The target was elongation factor P from Euphyllophyta, with the sequence: MMEVLKTQHTQQGRGGATIQVELRDLQSGLKSTERFRTSEAIEKIYVETKGYTFLYIEGNTVFLMESDTFEQVEVSKDMFGNGAAYLTDGMALTGQVADGKLLAVSVPNRVTCKVIEAEPSFKGQTATPVYKRAVLENGQKIMVPTFVDAEDLIVVNTIDNSYVSRAKA

The starting binder was a nanobody (VHH), numbered sequentially along its chain: QVQLQESGGGLVQPGGSLRLSCAASGSLTSRVVWGWYRQAPGKQREPVAISINAEALLYAEPVKGRFTISRDNAQNKVYLQMNSLKPEDTAVYYCWLLNLYTNQESWGQGTQVTVSS

Predicted starting complex, target first:
């Protein structure tokens, strides 16, 4: 499922006109560029954004409840990719739906996580690392500033697993 | 099988309040979703409020700000505090429970709520 970001129409000589399309994969966020002839049929899909609430994971299946209709929905854990590690009970999620089917769903880009382990701070002889290794309560390994210690709450970017800020206690 | 028993329904004037209670018999895991549904005469049963856990609560739009769901895991109970009741809230209210381990649903027998002047 691809979102059209921009288009550029090109007319060439006796050849057919072409259109260059910049696309973004709704699930991965990755961009790509494709070229189509203007006579080429492509499927246009109308997508709604709906709210979901995380219920539970069992194996590779993630159980959700649609926040407005309260319908229960099951999706593959693979749909979340690396974001699945950040799911917590009752988390609000955003999904894209077409024709009654949930096509994509993602965790929030930023979540608050508790640090359960952090390396001691080091003072190097010629260079001191600005960041150190830590483990979050969900088992995710992350690089954090040296002032972060175990039991701290931090805000994490779920897209790239990076430290954003300290969280309020 | 878990059995659910509602209580607290009755007749109330518009603007009044009622508190519904639902108790589950038997042992429950801590991972259950509680809910309240309602069915007015001639209408389909509709969700009212869902408690996924103590903090993750969902409300149907017509009841937001007026109804509050809460749960007591130690006593295996769920509650629905209904304030500022309106005639359109008249319905049979059903307790609902989803066991997240088994995906099994349980339904109560229902309790009548009537809002009438």
């Amino acid at each position: 499922m691809m979102e059209v970001l921009k288009t550029q129409h090109t007319q060439q000589g006796r050849g057919g006109a072409t259109i260059q399309v910049e696309l973004r994969d709704l699930q991965s966020g990755l961009k790509s560029t494709e070229r189509f002839r203007t006579s080429e049929a492509i499927e246009k899909i109308y997508v709604e954004t709906k709210g979901y609430t995380f219920l539970y994971i069992e194996g590779n299946t993630v159980f959700l409840m649609e926040s407005d209709t309260f319908e229960q929905v099951e999706v593959s854990k693979d749909m979340f990719g690396n974001g699945a590690a950040y799911l917590t009970d009752g988390m609000a999620l955003t999904g894209q739906v077409a024709d009654g089917k949930l096509l994509a769903v993602s965790v929030p880009n930023r979540v608050t996580c508790k640090v359960i382990e952090a390396e001691p701070s080091f003072k190097g002889q010629t260079a001191t690392p600005v960041y150190k290794r830590a483990v979050l309560e969900n088992g995710q390994k992350i690089m954090v500033p040296t002032f972060v210690d175990a039991e701290d709450l931090i805000v994490v970017n779920t897209i790239d697993n990076s430290y954003v800020s300290r969280a309020k206690a | 099988q878990v059995q659910l028993q509602e209580s607290g329904g009755g007749l109330v004037q518009p603007g009044g309040s009622l508190r519904l209670s639902c108790a589950a018999s038997g042992s429950l895991t801590s991972r259950v979703v509680w809910g309240w549904y309602r069915q007015a005469p001639g209408k389909q049963r509709e969700p009212v409020a869902i408690s996924i856990n103590a903090e993750a609560l969902l409300y149907a739009e017509p009841v937001k700000g007026r109804f509050t769901i809460s749960r007591d895991n130690a006593q295996n109970k769920v509650y629905l505090q209904m304030n500022s009741l309106k005639p359109e809230d008249t319905a049979v209210y059903y307790c609902w429970l989803l066991n997240l381990y088994t995906n099994q649903e349980s339904w109560g027998q229902g309790t009548q709520v009537t809002v009438s002047s």

All structures and effects on binding described here came from computation, and none was measured experimentally.

Following the replacements I50V, A56H and L100V, the first variant was predicted to bind about as tightly as the starting nanobody. Each new side chain kept its predecessor's partners: in CDR2, V50 lay against target M65 and F70 and H56 against target G90, while V100 in CDR3 met target Y56. Binder N53 lost its hydrogen bond to the backbone of target D89. The smaller valines appeared adequate in this combination, but the starting nanobody remained the parent sequence.

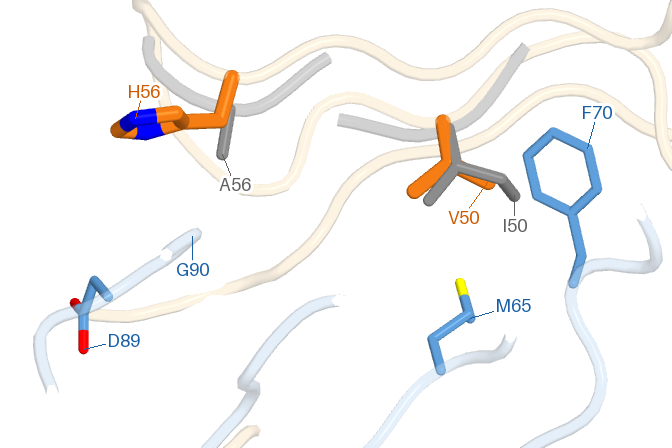
I50V and A56H near target M65, F70, D89 and G90, with old side chains in gray, new ones in orange and target residues in blue. Throughout, dashed lines are the polar contacts of just the one model drawn; the text goes by what most predictions agree on, which may be fewer bonds.

With L100M, N103V and E105Y installed in CDR3, the nanobody was modelled as an inferior binder. In the parent sequence, L100 rested on target Y56, while N103 and E105 only grazed target F63 and Q72, respectively. The variant could not be placed reliably on the target, so its contacts offered no explanation, and no single replacement could be blamed.

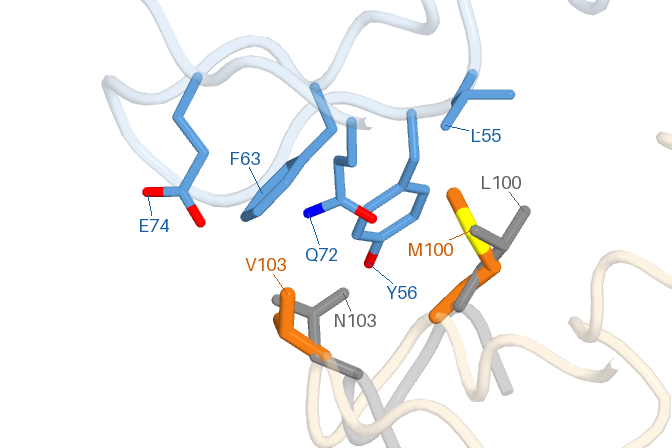
N103V and L100M, shown with target L55, Y56, F63, Q72 and E74.

Predicted binding with R31V, I50M and L58Y worsened greatly. Binder R31, in CDR1, had formed a salt bridge with target D89 and a hydrogen bond to the backbone of target L55. In CDR2, I50 and L58 had shared target M65 and F70, with L58 also reaching target S67. Valine cannot form a salt bridge, and the other replacements may have disturbed the nonpolar fit, but no dependable complex emerged to distinguish these effects.

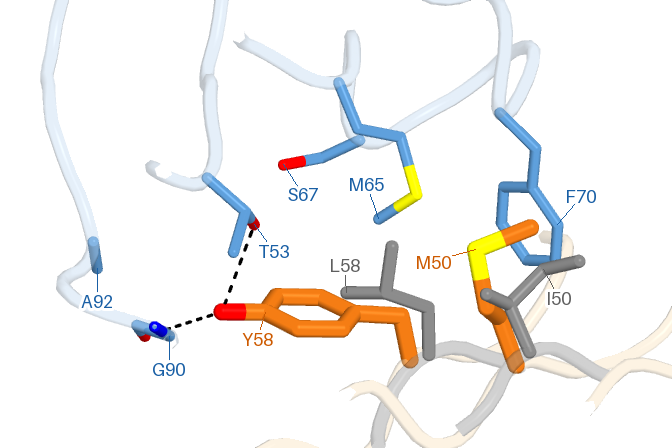
L58Y and I50M, shown with target T53, M65, S67, F70, G90 and A92.

The single replacement I52L, when placed in the parent sequence, seemed strongly unfavorable to computed binding. The CDR2 isoleucine had packed against T53 and L55 on a target strand, whereas the leucine variant had no well-defined binding mode. Because the two side chains match in size and are similarly nonpolar, the result suggested a requirement for shape, perhaps for branching at the beta carbon.

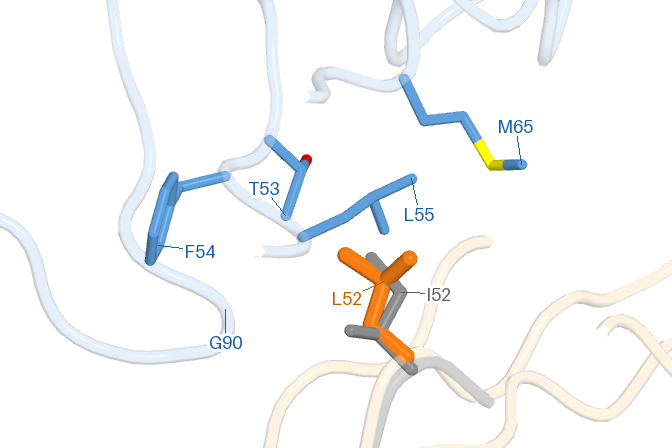
I52L laid onto the pose of the parent sequence, with target T53, F54, L55, M65 and G90.

Predicted affinity following I52V, Y101H and N103L turned out higher. Binder V52, beta-branched like isoleucine, retained target T53 and L55 and added target G90. In CDR3, H101 brushed target Y56, where the tyrosine had made no persistent contact. L103 settled against target Y56 and F63, whereas the asparagine had only skimmed F63. Fuller coverage of these aromatic rings plausibly helped, although the contributions were not separated. All three replacements were carried forward in the new parent sequence.

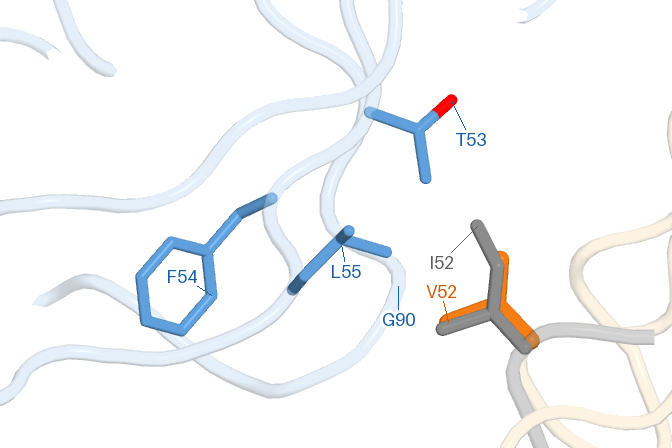
I52V, shown with target T53, F54, L55 and G90.

Following I50P, the binder was expected to hold the target far less tightly than the new parent sequence did. Binder I50 had contacted target M65 and F70, and no reliable arrangement was found with proline. Proline has less reach toward this nonpolar patch, lacks a backbone amide hydrogen and restricts the chain, so it may also have distorted the start of CDR2.

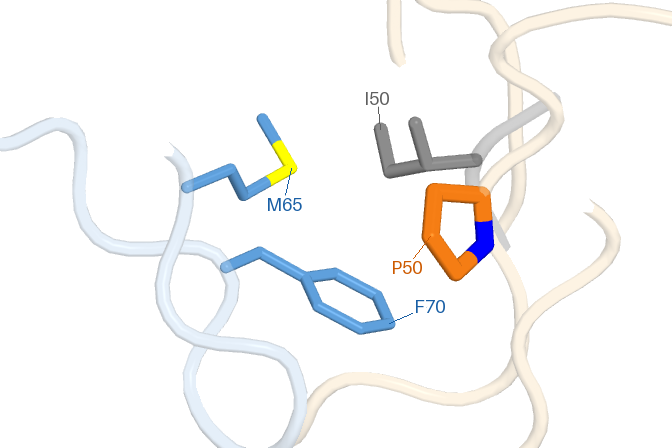
I50P, shown with target M65 and F70.

With A56S installed, the nanobody proved an equivalent binder in the predictions. The CDR2 serine sat against target G90, as alanine had, and added a hydrogen bond to its backbone. That bond may only have repaid the cost of removing water from the hydroxyl group. The parent sequence kept alanine.

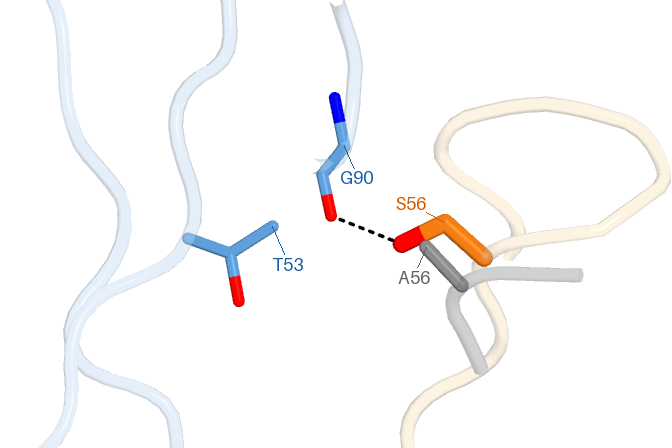
A56S, shown with target T53 and G90.

Computed binding with L58Y alone worsened sharply. The binder's leucine had fitted against target M65, S67 and F70, and the tyrosine variant yielded no trustworthy complex. A larger, rigid ring with a polar tip was probably hard to accommodate there. This replacement might therefore have sufficed to cause the loss seen earlier alongside R31V and I50M, although it did not show those two to be harmless.

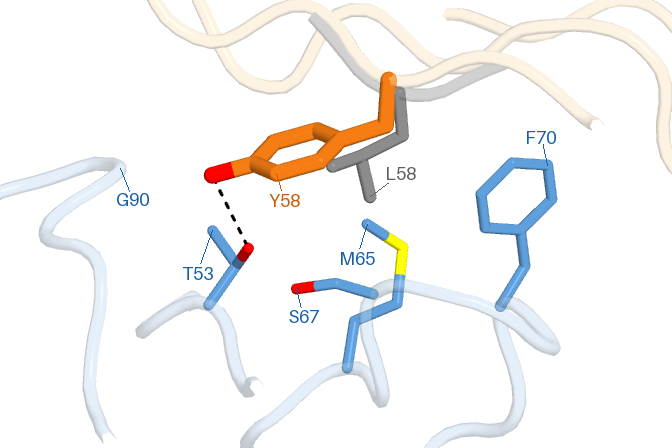
L58Y, shown with target T53, M65, S67, F70 and G90.

In the model, N53D appeared unfavorable to binding when placed in the parent sequence. The CDR2 asparagine had hydrogen-bonded to the backbone of target D89, which the aspartate scarcely reached. Binder R31 gained packing against target D89 and a hydrogen bond to the backbone of target L55, while binder L103 lost target Y56. Since the first variant had lost the N53 bond without a net penalty, repulsion between the new carboxylate and target D89 was the likelier cause.

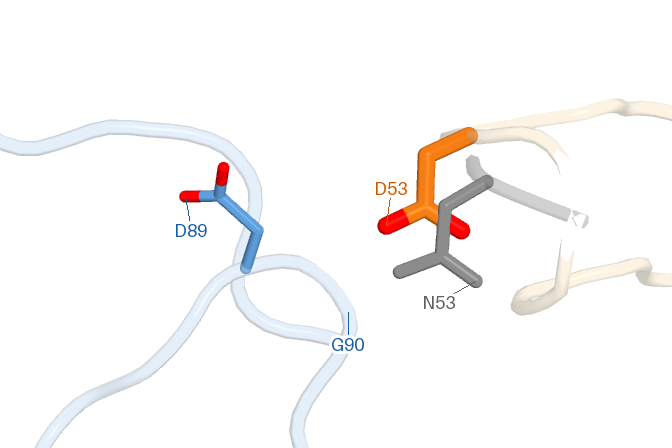
N53D, shown with target D89 and G90.

Modelled affinity following I50L, A56V and L103T turned out lower. Binder L50 still met target M65 and F70, and binder V56 still met target G90, but T103 kept only target Y56 and gave up F63. The unchanged binder L58 also lost target M65 and S67. Altered CDR2 side chains may have displaced that leucine, and threonine may have been too short to span both rings, but neither effect was isolated.

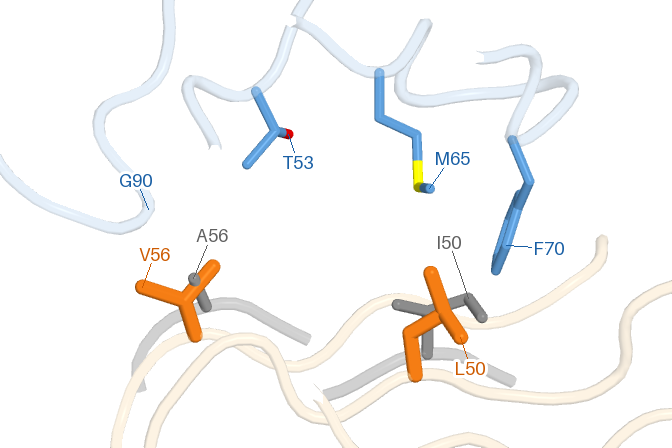
I50L and A56V, shown with target T53, M65, F70 and G90.

Following L103H, the nanobody was predicted to bind more tightly. The CDR3 leucine had lain against target Y56 and F63. Histidine kept Y56 and exchanged F63 for target E58, with which it made both a packing contact and a hydrogen bond. Its flat, polar ring seemed well suited to a site where an aromatic and an acidic side chain lie together. H103 was adopted into the parent sequence.

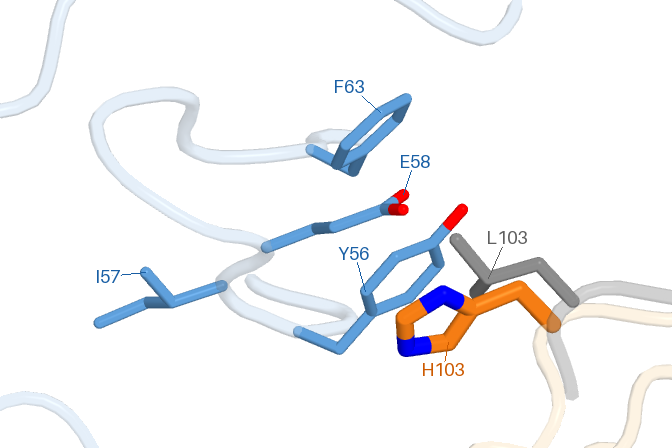
L103H, shown with target Y56, I57, E58 and F63.

With R31I installed in that parent sequence, the variant was computed to be an inferior binder. The CDR1 arginine had formed a salt bridge with target D89, whereas isoleucine found no lasting partner. Binder V52 also lost its contact with target G90. A long, positively charged side chain thus appeared useful for engaging the acidic residue on this target loop.

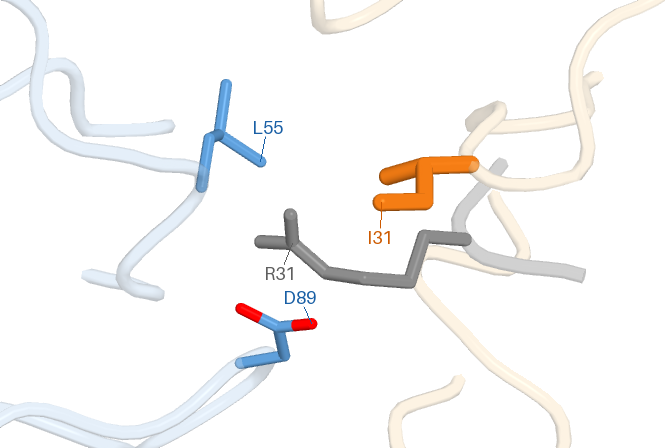
R31I, shown with target L55 and D89.

Predicted binding with A54E held. Neither alanine nor glutamate at this CDR2 position made a consistent contact with the target. In contrast to the aspartate at neighboring binder position 53, the added negative charge was tolerated, presumably because it remained in solvent. The replacement was not retained.

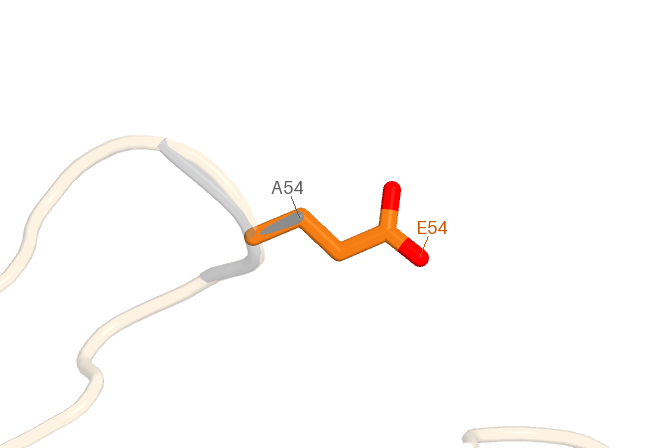
A54E, with no target residue close enough to be drawn.

Together, R31N, L58Y and L98D seemed highly unfavorable to modelled binding. They removed the arginine that paired with target D89, put tyrosine where leucine had met target M65, S67 and F70, and placed a charge at a CDR3 position that had lightly touched target L55 and Y56. No binding mode could be assigned with confidence. The loss agreed with the single replacements at binder positions 31 and 58, leaving the effect of L98D unknown.

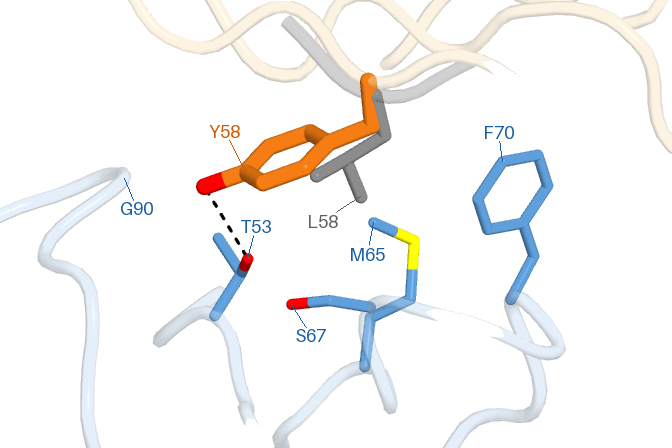
L58Y in the three-replacement variant, shown with target T53, M65, S67, F70 and G90.

Computed affinity following L100S was essentially unchanged. The CDR3 leucine had covered target L55 and Y56, while serine kept only Y56. Elsewhere, binder V33 gained target Y56, binder V52 exchanged target T53 for D89, and binder L58 exchanged target S67 for T53. Binder N53 lost its hydrogen bond to the backbone of target D89. These gains and losses may have balanced, and the parent sequence kept leucine.

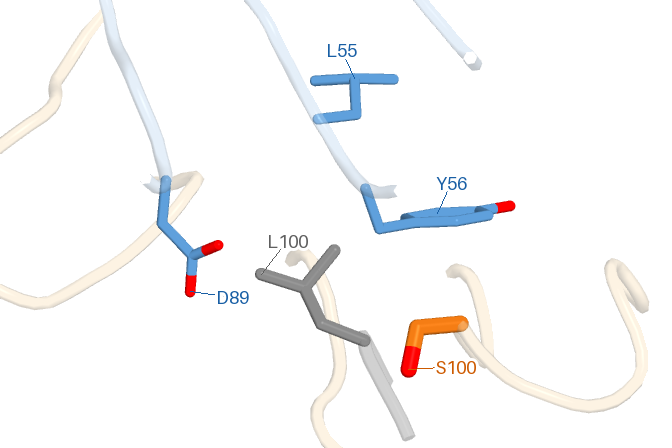
L100S, shown with target L55, Y56 and D89.

Following V52M, Y59F and L98F, the variant was expected to bind less tightly. In CDR2, M52 kept valine's contacts with target T53, L55 and G90, and F59 remained, like tyrosine, at the fringe of target F70. In CDR3, F98 packed against target Y56, which leucine had only grazed, but binder E105 lost a hydrogen bond to target Q72. That loss or the absence of beta branching at position 52 may have mattered, although the contacts did not settle the cause.

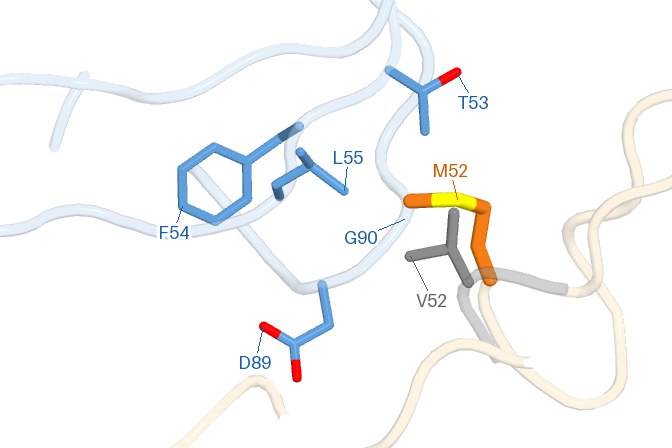
V52M, shown with target T53, F54, L55, D89 and G90.

The best design overall therefore carried I52V, Y101H and N103H relative to the starting nanobody. It was predicted to bind far better than the start, and its interface was modelled with moderate confidence.

Its sequence was: QVQLQESGGGLVQPGGSLRLSCAASGSLTSRVVWGWYRQAPGKQREPVAISVNAEALLYAEPVKGRFTISRDNAQNKVYLQMNSLKPEDTAVYYCWLLNLHTHQESWGQGTQVTVSS

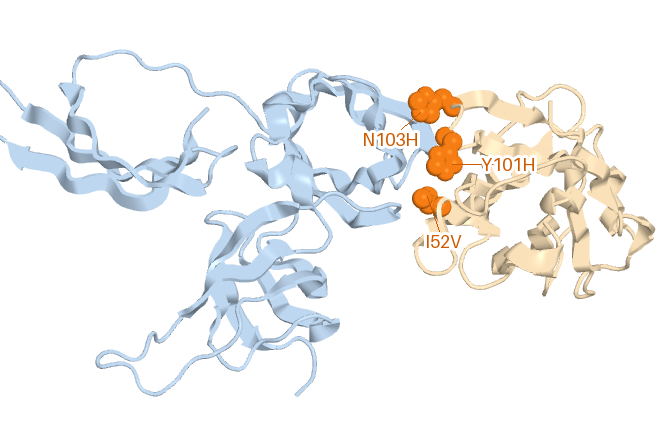
The whole final complex, with the target in pale blue, the binder in pale orange and side chains that differ from the start as orange spheres.

Overall, the predictions favored a binder with a closely fitted aliphatic surface in CDR2, supported by a few polar contacts. Target M65 and F70 were covered by binder I50 and L58, with framework P47 also against F70. Leucine was preferred to tyrosine at binder position 58, and position 50 suited isoleucine or, in one combination, valine. Against target T53 and L55, binder position 52 appeared to need a beta-branched side chain, valine or isoleucine. The favored polar residues were binder R31 and neutral N53 at target D89, and binder H103 at target Y56 and E58. Binder E105 also hydrogen-bonded to target Q72, although it was never tested alone.

Binder positions 54, 56 and 100 were more permissive, accepting glutamate, serine and serine, respectively, without predicted gain or loss. The predictions argued most strongly against proline at binder position 50, leucine at 52 and tyrosine at 58, and also against an acidic residue at 53 or loss of the arginine at 31.